User: The target is a DUF985 domain-containing protein from Desulfovibrio: MPLAALHATKILMNPEELIAHFTLAPHPEGGFYRRTYCSSGTIPQAALPSGFAGPRPFGTAILFLLREGDYSRLHRIRQDEIWHFYLGGPLRLALLGPDGAAREVMLGQNPLDGQHLQYAVPAGFWFGATPCPGSGFSLAGCTVSPGFDFADLKLGRRKELLTAFPAAAACIREFCPAKDSETDR

The starting minibinder has 69 residues: QNLEVDDRDSYDGLDDDETYAKYKKNARAWDNAYKMWEKTGSKELKKIVKKAQRALMKLAKQMKKVKAQ

Computed backbone of the complex, before any changes:
């Protein structure tokens, strides 16, 4: 098999093979993840900002995969979260900040076309993600400092977010599905 | 009379908040088992990691099934 044909075959990776290879599991927000790093050192609760319910690692990292059509639904954590784009097609990252405005950035491998290789979501922002149509999948890394714990995660509630961010209704409807819309089919 | 300020019904598939609580507990166990397996290379810990992964898949499917209905 010629080397060029072998490389082309590997570029067309199947997301289900990656999920199996990296031993990924579904995240409550959507998508598939695995923790790949957790510092051995910890920060005691007394040295953390108010609102943390216990001690935390210095930092954590995950692999995070979204198949085309998958969503990371709007969620918020107590930490900053840095996204690192690795493989696949471009990924939309939606953000709701305290100013009430929705905005999006594109993660991907083409920085000369405005795609970010790396992007930091500030603590307390609501954010979500989905691959662009035609991407097949997107694979990113997410690093969190202080390290992630489920106690720090809040999944977005559609009606609550629509009340808090009325100008962002379109973004919220896409990235935070309502039970009523799921049951009215 | 009843001014709802959040959409609890969009997350009342979270009446299975027991399912979400079980998911979080299993995810923490999965993380711990993976960390120990990575350090030791133990085949027994790898089996525990895979078992926990399957549990997370099942629990996530239950959470999706509620949302789809």
């Amino acid at each position: 098999m010629p080397l060029a044909a072998l490389h082309a075959t590997k570029i067309l990776m199947n997301p289900e093979e990656l999920i199996a290879h990296f031993t990924l599991a579904p995240h409550p927000e959507g998508g598939f993840y695995r923790r790949t790093y957790c510092s051995s050192g910890t920060i005691p609760q007394a040295a953390l900002p108010s609102g943390f319910a216990g001690p935390r690692p210095f930092g954590t990292a995950i692999l995070f995969l979204l198949r085309e059509g998958d969503y990371s639904r709007l969620h918020r954590i107590r930490q900053d979260e840095i996204w690192h784009f690795y493989l696949g097609g471009p990924l939309r990252l939606a953000l709701l900040g305290p100013d009430g405005a929705a905005r999006e950035v594109m993660l991907g491998q083409n920085p000369l076309d405005g795609q970010h290789l790396q992007y930091a979501v500030p603590a307390g922002f609501w954010f979500g993600a989905t691959p662009c149509p035609g991407s097949g999948f997107s694979l990113a890394g997410c690093t969190v400092s202080p390290g992630f714990d489920f106690a720090d995660l809040k999944l977005g509630r559609r009606k609550e977010l629509l009340t808090a961010f009325p100008a962002a209704a379109a973004c919220i409807r896409e990235f935070c599905p309502a039970k009523d819309s799921e049951t009215d089919r | 009379q009843n001014l709802e300020v959040d959409d609890r019904d969009s997350y009342d598939g979270l009446d299975d908040d027991e399912t979400y609580a079980k998911y979080k507990k299993n995810a923490r166990a999965w993380d711990n088992a993976y960390k120990m397996w990575e350090k030791t290379g133990s085949k027994e810990l790898k089996k525990i990691v895979k078992k926990a992964q399957r549990a997370l898949m099942k629990l996530a499917k239950q959470m999706k099934k509620v949302k789809a209905q």

Where do they meet?

Advisor: The binder's first helix lies against target Pro28, Phe150 and the strand from Tyr33 to Arg35. Its second helix covers target Thr23 to Pro26. All structures and outcomes here are computed, not measured.

User: Binder Leu56, in helix 2, rests on target Ala25. Good or bad for binding: L56N?

Advisor: Bad, by prediction. The variant has no reliable pose, so the reason is uncertain, but a polar amide probably suits this nonpolar spot poorly.

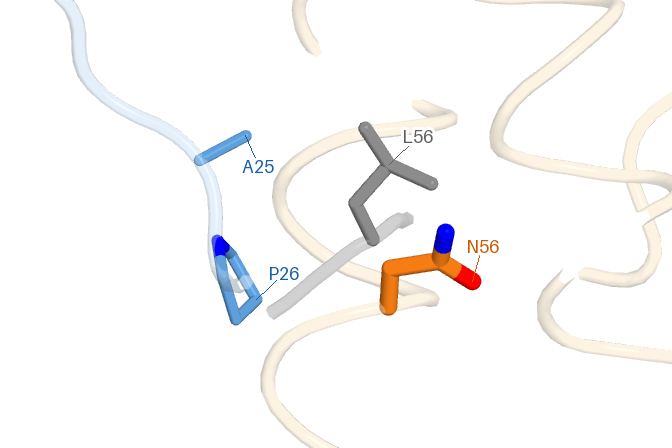
L56N beside target Ala25 and Pro26, with the old side chain gray, the new one orange and target residues blue. Throughout, dashed lines are the polar contacts of just the one model drawn; the discussion ignores those that don't recur across predictions.

User: Binder Gln53, in the same helix, touches target Thr23 and hydrogen-bonds to the Leu24 backbone. If Q53I were made, would binding suffer?

Advisor: No, it is expected to hold steady. The pose shifts and isoleucine meets target Thr23 and Ala25, perhaps offsetting the lost hydrogen bond. The start remains the running best.

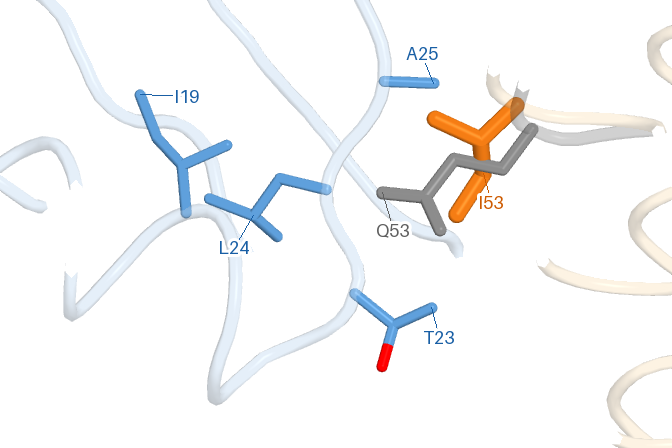
Q53I with target Ile19, Thr23, Leu24 and Ala25.

User: Nearby, binder Met57 lies against target Pro26. Would M57R bind better or worse than the running best?

Advisor: Better, in the prediction, so M57R is carried forward. Arginine still lies against target Pro26. A shift in pose may contribute, but that contact alone doesn't explain the gain.

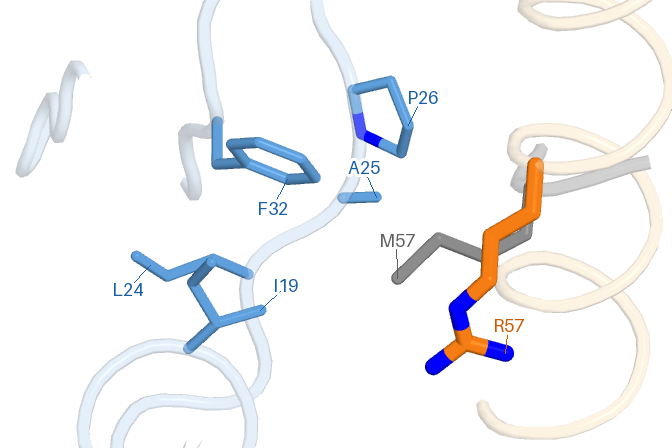
M57R with target Ala25, Pro26 and Phe32.

User: In helix 1, binder Lys24 touches target Phe150, and binder Asp31 forms a salt bridge with target Arg35. What does K24R+D31N do to binding?

Advisor: It weakens predicted binding. Both residues keep their partners in a shifted pose, but neutral asparagine cannot form the salt bridge. That may be the cost, though neither mutation is tested alone.

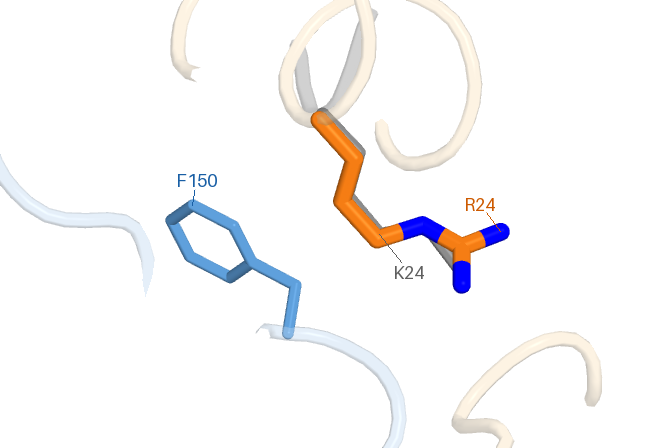
K24R beside target Phe150.

User: Binder Arg8 sits in a loop, with no lasting target contact. How would you characterise the impact of R8S on the bound state?

Advisor: The modelled bound state is strongly destabilised. Serine makes no lasting contact either, so the interface offers no explanation. An effect on the binder's own fold or charge is possible.

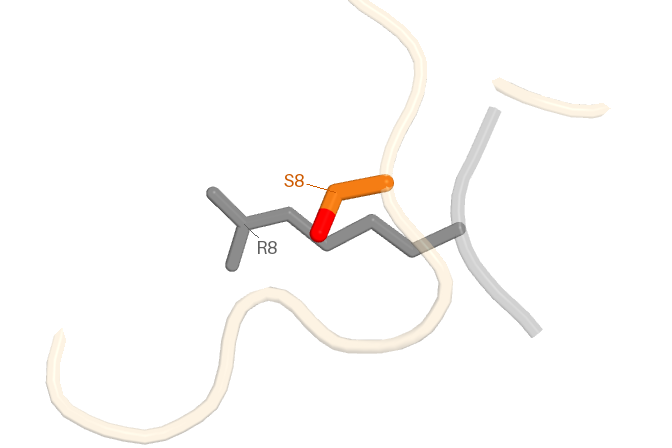
R8S, with no target residue close enough to draw.

User: Binder Tyr20, in helix 1, leans on target Pro28 and Leu155. Is Y20V good or bad for binding?

Advisor: Very bad, the prediction says. No dependable pose emerges. Valine is probably too short to span those two residues as the aromatic ring does.

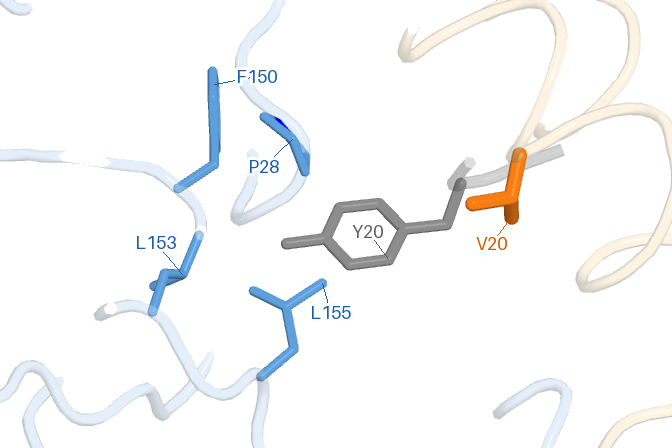
Y20V laid onto the earlier design's pose, with target Pro28, Phe150, Leu153 and Leu155.

User: Binder Asp16, early in helix 1, has no consistent target partner. Would binding suffer with D16E?

Advisor: Yes, predicted binding suffers. The longer glutamate forms a salt bridge with target Arg157, and binder Tyr20 gains contacts with target Phe150, but binder Ala27 loses its own. The rearrangement may cost more than the bridge provides.

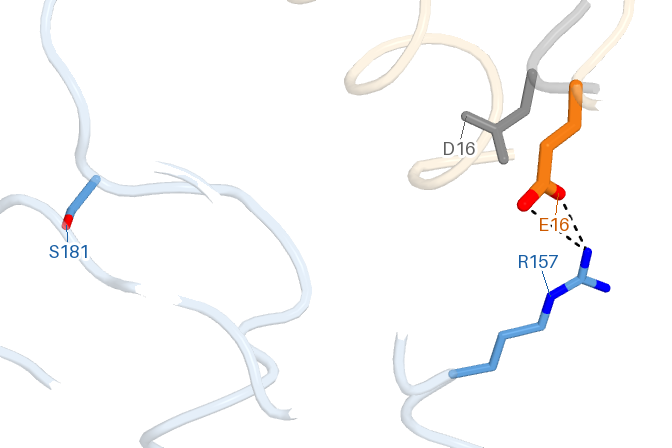
D16E with target Arg157 and Ser181.

User: Binder Tyr20 touches target Pro28 and Leu155, and binder Leu56 touches target Ala25. Would Y20W+L56P bind better or worse than the running best?

Advisor: Far worse, as computed, and without a trustworthy pose. Proline could disrupt helix 2, and tryptophan could be too bulky, but their effects cannot be separated.

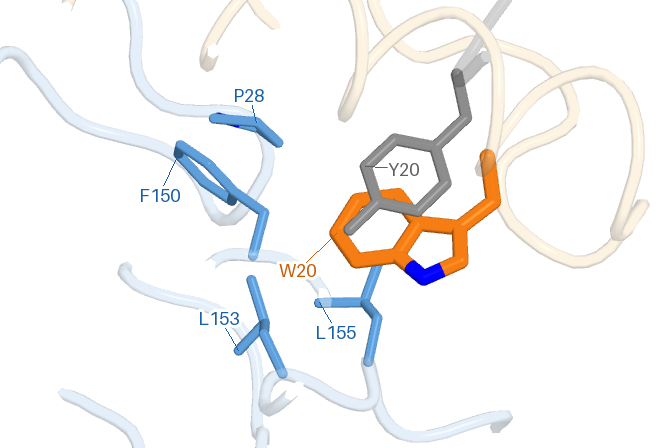
Y20W with target Pro28, Phe150, Leu153 and Leu155.

User: Binder Tyr23, in helix 1, touches target Pro26, His27, Pro28 and Phe150, and hydrogen-bonds to the Pro26 backbone. What does Y23M do to binding?

Advisor: It greatly strengthens predicted binding and joins M57R in the running best. Methionine touches only target Pro28, but binder Lys24 and Ala27 now reach that proline too, and binder Arg28 meets target Phe150. A slimmer, flexible side chain may let the helix settle better. Binder Lys67 also moves away from the like charge of target Arg73. The gain comes despite binder Asp31 losing its salt bridge and binder Leu56 leaving target Ala25.

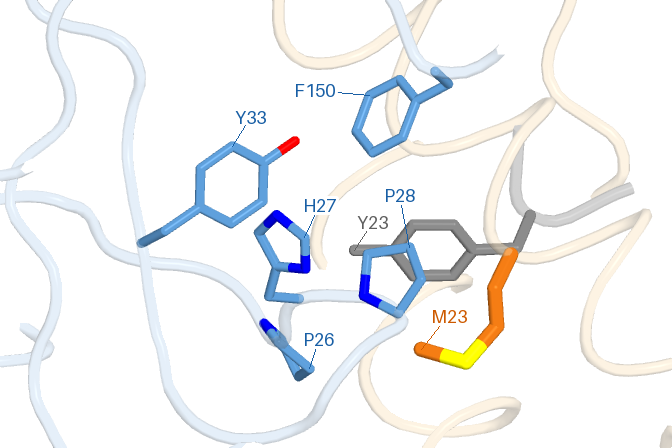
Y23M with target Pro26, His27, Pro28, Tyr33 and Phe150.

User: Binder Arg57 rests on target Pro26. How does R57F affect the bound state?

Advisor: The computed bound state is essentially unaltered, so arginine stays. Phenylalanine touches target Ala25, Pro26 and Phe32, while binder Leu56 moves from target Pro26 to Ala25. The broader nonpolar contact seems to bring no net benefit.

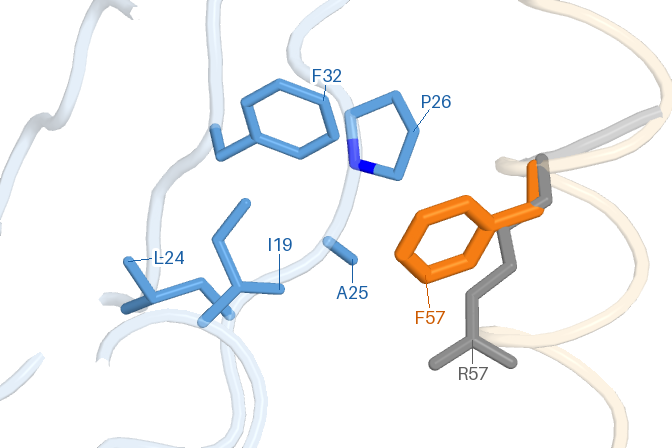
R57F with target Ala25, Pro26 and Phe32.

User: Binder Asp17, in helix 1, forms salt bridges with target Arg157 and Arg185. Good or bad for binding: D17M?

Advisor: Neither, by prediction, and it isn't kept. Methionine lies along target Arg157, while binder Asp16 takes over the salt bridge to it, which may compensate.

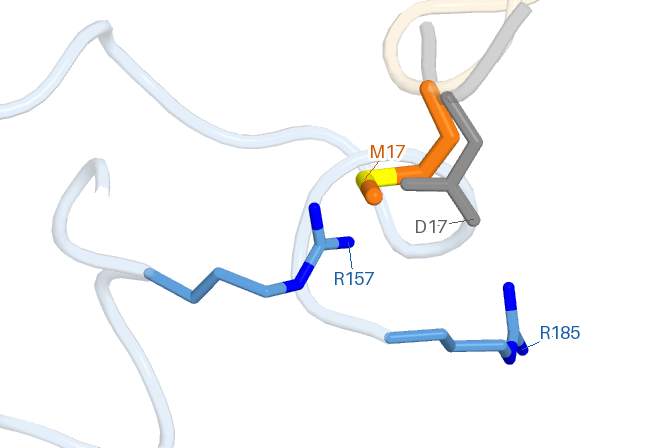
D17M with target Arg157 and Arg185.

User: Binder Lys35, in helix 1, sits near another positive charge, target Arg35. If K35W were made, would binding suffer?

Advisor: Yes, it is expected to. Tryptophan contacts target Thr36, Tyr37 and Cys38, and binder Ala27 and Asn32 gain hydrogen bonds to target Tyr33 and Arg35, respectively. These apparently helpful contacts leave the loss unexplained.

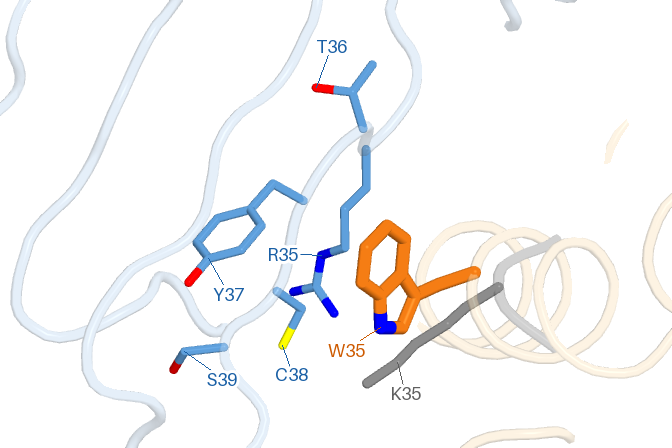
K35W with target Arg35, Thr36, Tyr37 and Cys38.

User: Would K35G, replacing that same lysine near target Arg35, bind better or worse than the running best?

Advisor: About the same in the prediction, so lysine stays. Glycine has no lasting target contact, and the backbone of binder Ala27 again bonds to target Tyr33. Neither replacement helps, suggesting that repulsion here matters little.

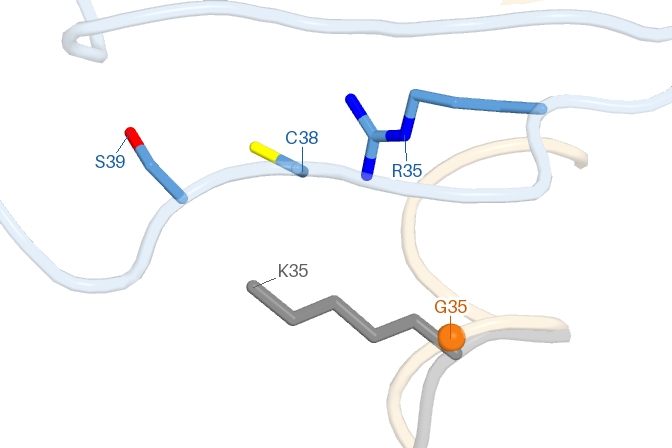
K35G with target Arg35, Cys38 and Ser39.

User: Binder Trp30, in helix 1, covers target Thr23, Ala25, Tyr33 and Arg34. Binder Lys67, late in helix 2, grazes target Ala178. What does W30Y+K67L do to binding?

Advisor: It strengthens modelled binding, and both mutations are carried forward. Tyrosine still covers target Ala25, Tyr33 and Arg34, and adds hydrogen bonds to the backbones of target Thr23 and Tyr33. Leucine rests against target Arg73, and the backbone of binder Ala27 bonds to target Tyr33. The new hydroxyl could help, as could an uncharged neighbour for the arginine, but neither mutation is isolated.

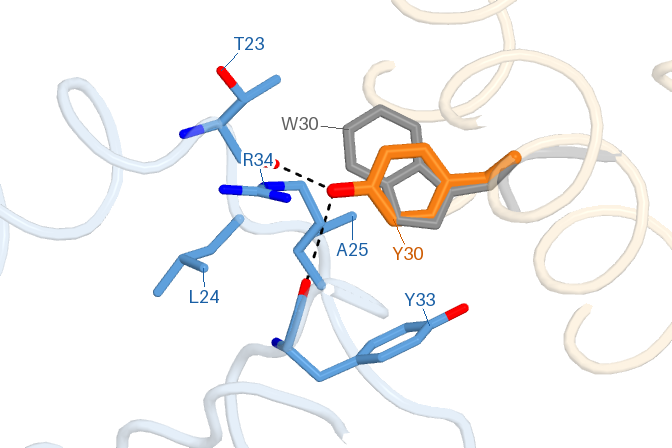
W30Y with target Thr23, Ala25, Tyr33 and Arg34.

User: Binder Arg28, in helix 1, forms a salt bridge with target Asp149 and touches target Phe150. How would you characterise the impact of R28K?

Advisor: The predicted bound state is about as stable, and arginine stays. Lysine keeps the bridge but loses the ring contact, which therefore seems dispensable.

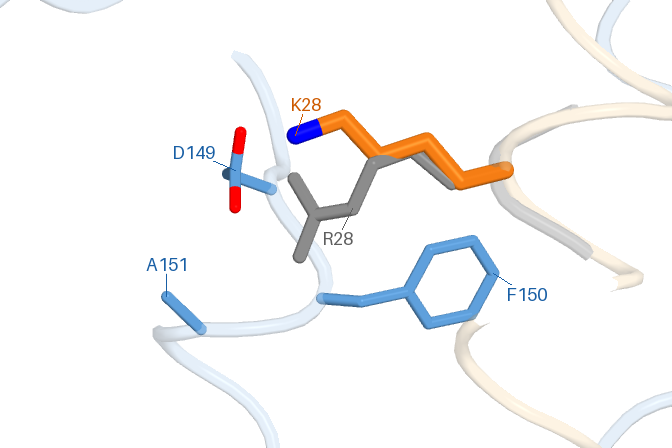
R28K with target Asp149, Phe150 and Ala151.

User: Binder Asp31 now touches target Tyr33 and Arg35, hydrogen-bonding to the tyrosine. Good or bad for binding: D31F?

Advisor: Very bad, as computed. Phenylalanine touches both residues but loses the hydrogen bond. Despite new contacts elsewhere, binder Ala27 loses its hold on target Pro28 and Tyr33, and binder Asp17 its bridge to target Arg157. The large ring probably unseats helix 1.

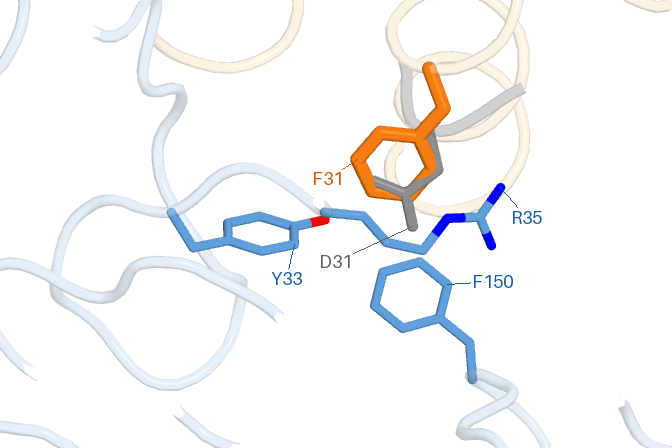
D31F with target Tyr33, Arg35 and Phe150.

User: Which design ranks best overall?

Advisor: The Y23M+W30Y+M57R+K67L variant, which has a confident modelled interface and is predicted to bind far better than the start: QNLEVDDRDSYDGLDDDETYAKMKKNARAYDNAYKMWEKTGSKELKKIVKKAQRALRKLAKQMKKVLAQ

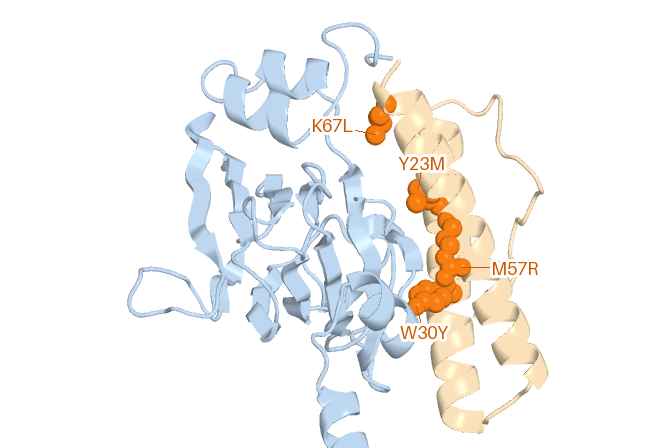
The final complex, with the target pale blue, the binder pale orange and side chains that differ from the start as orange spheres.

User: What does this target want from a binder?

Advisor: The predictions favor helix 1 seated against target Pro28 and Phe150, with tyrosine at binder position 20, flexible methionine at 23, and Lys24 and Ala27 alongside. Near target Tyr33, they favor side chains that both pack and hydrogen-bond: Asp31, and Tyr30, whose benefit is seen only together with Leu67. On helix 2, they favor nonpolar Leu56 and either arginine or phenylalanine at 57, over target Ala25 and Pro26.

The flanking charges look more tolerant. Either arginine or lysine at binder position 28 pairs with target Asp149, and aspartate at 16 or 17 can serve target Arg157.

The predictions argue against valine at binder position 20, asparagine at 56, glutamate at 16, and bulky aromatics at 31 or 35. They also favor keeping binder Arg8, even though it has no lasting contact with the target.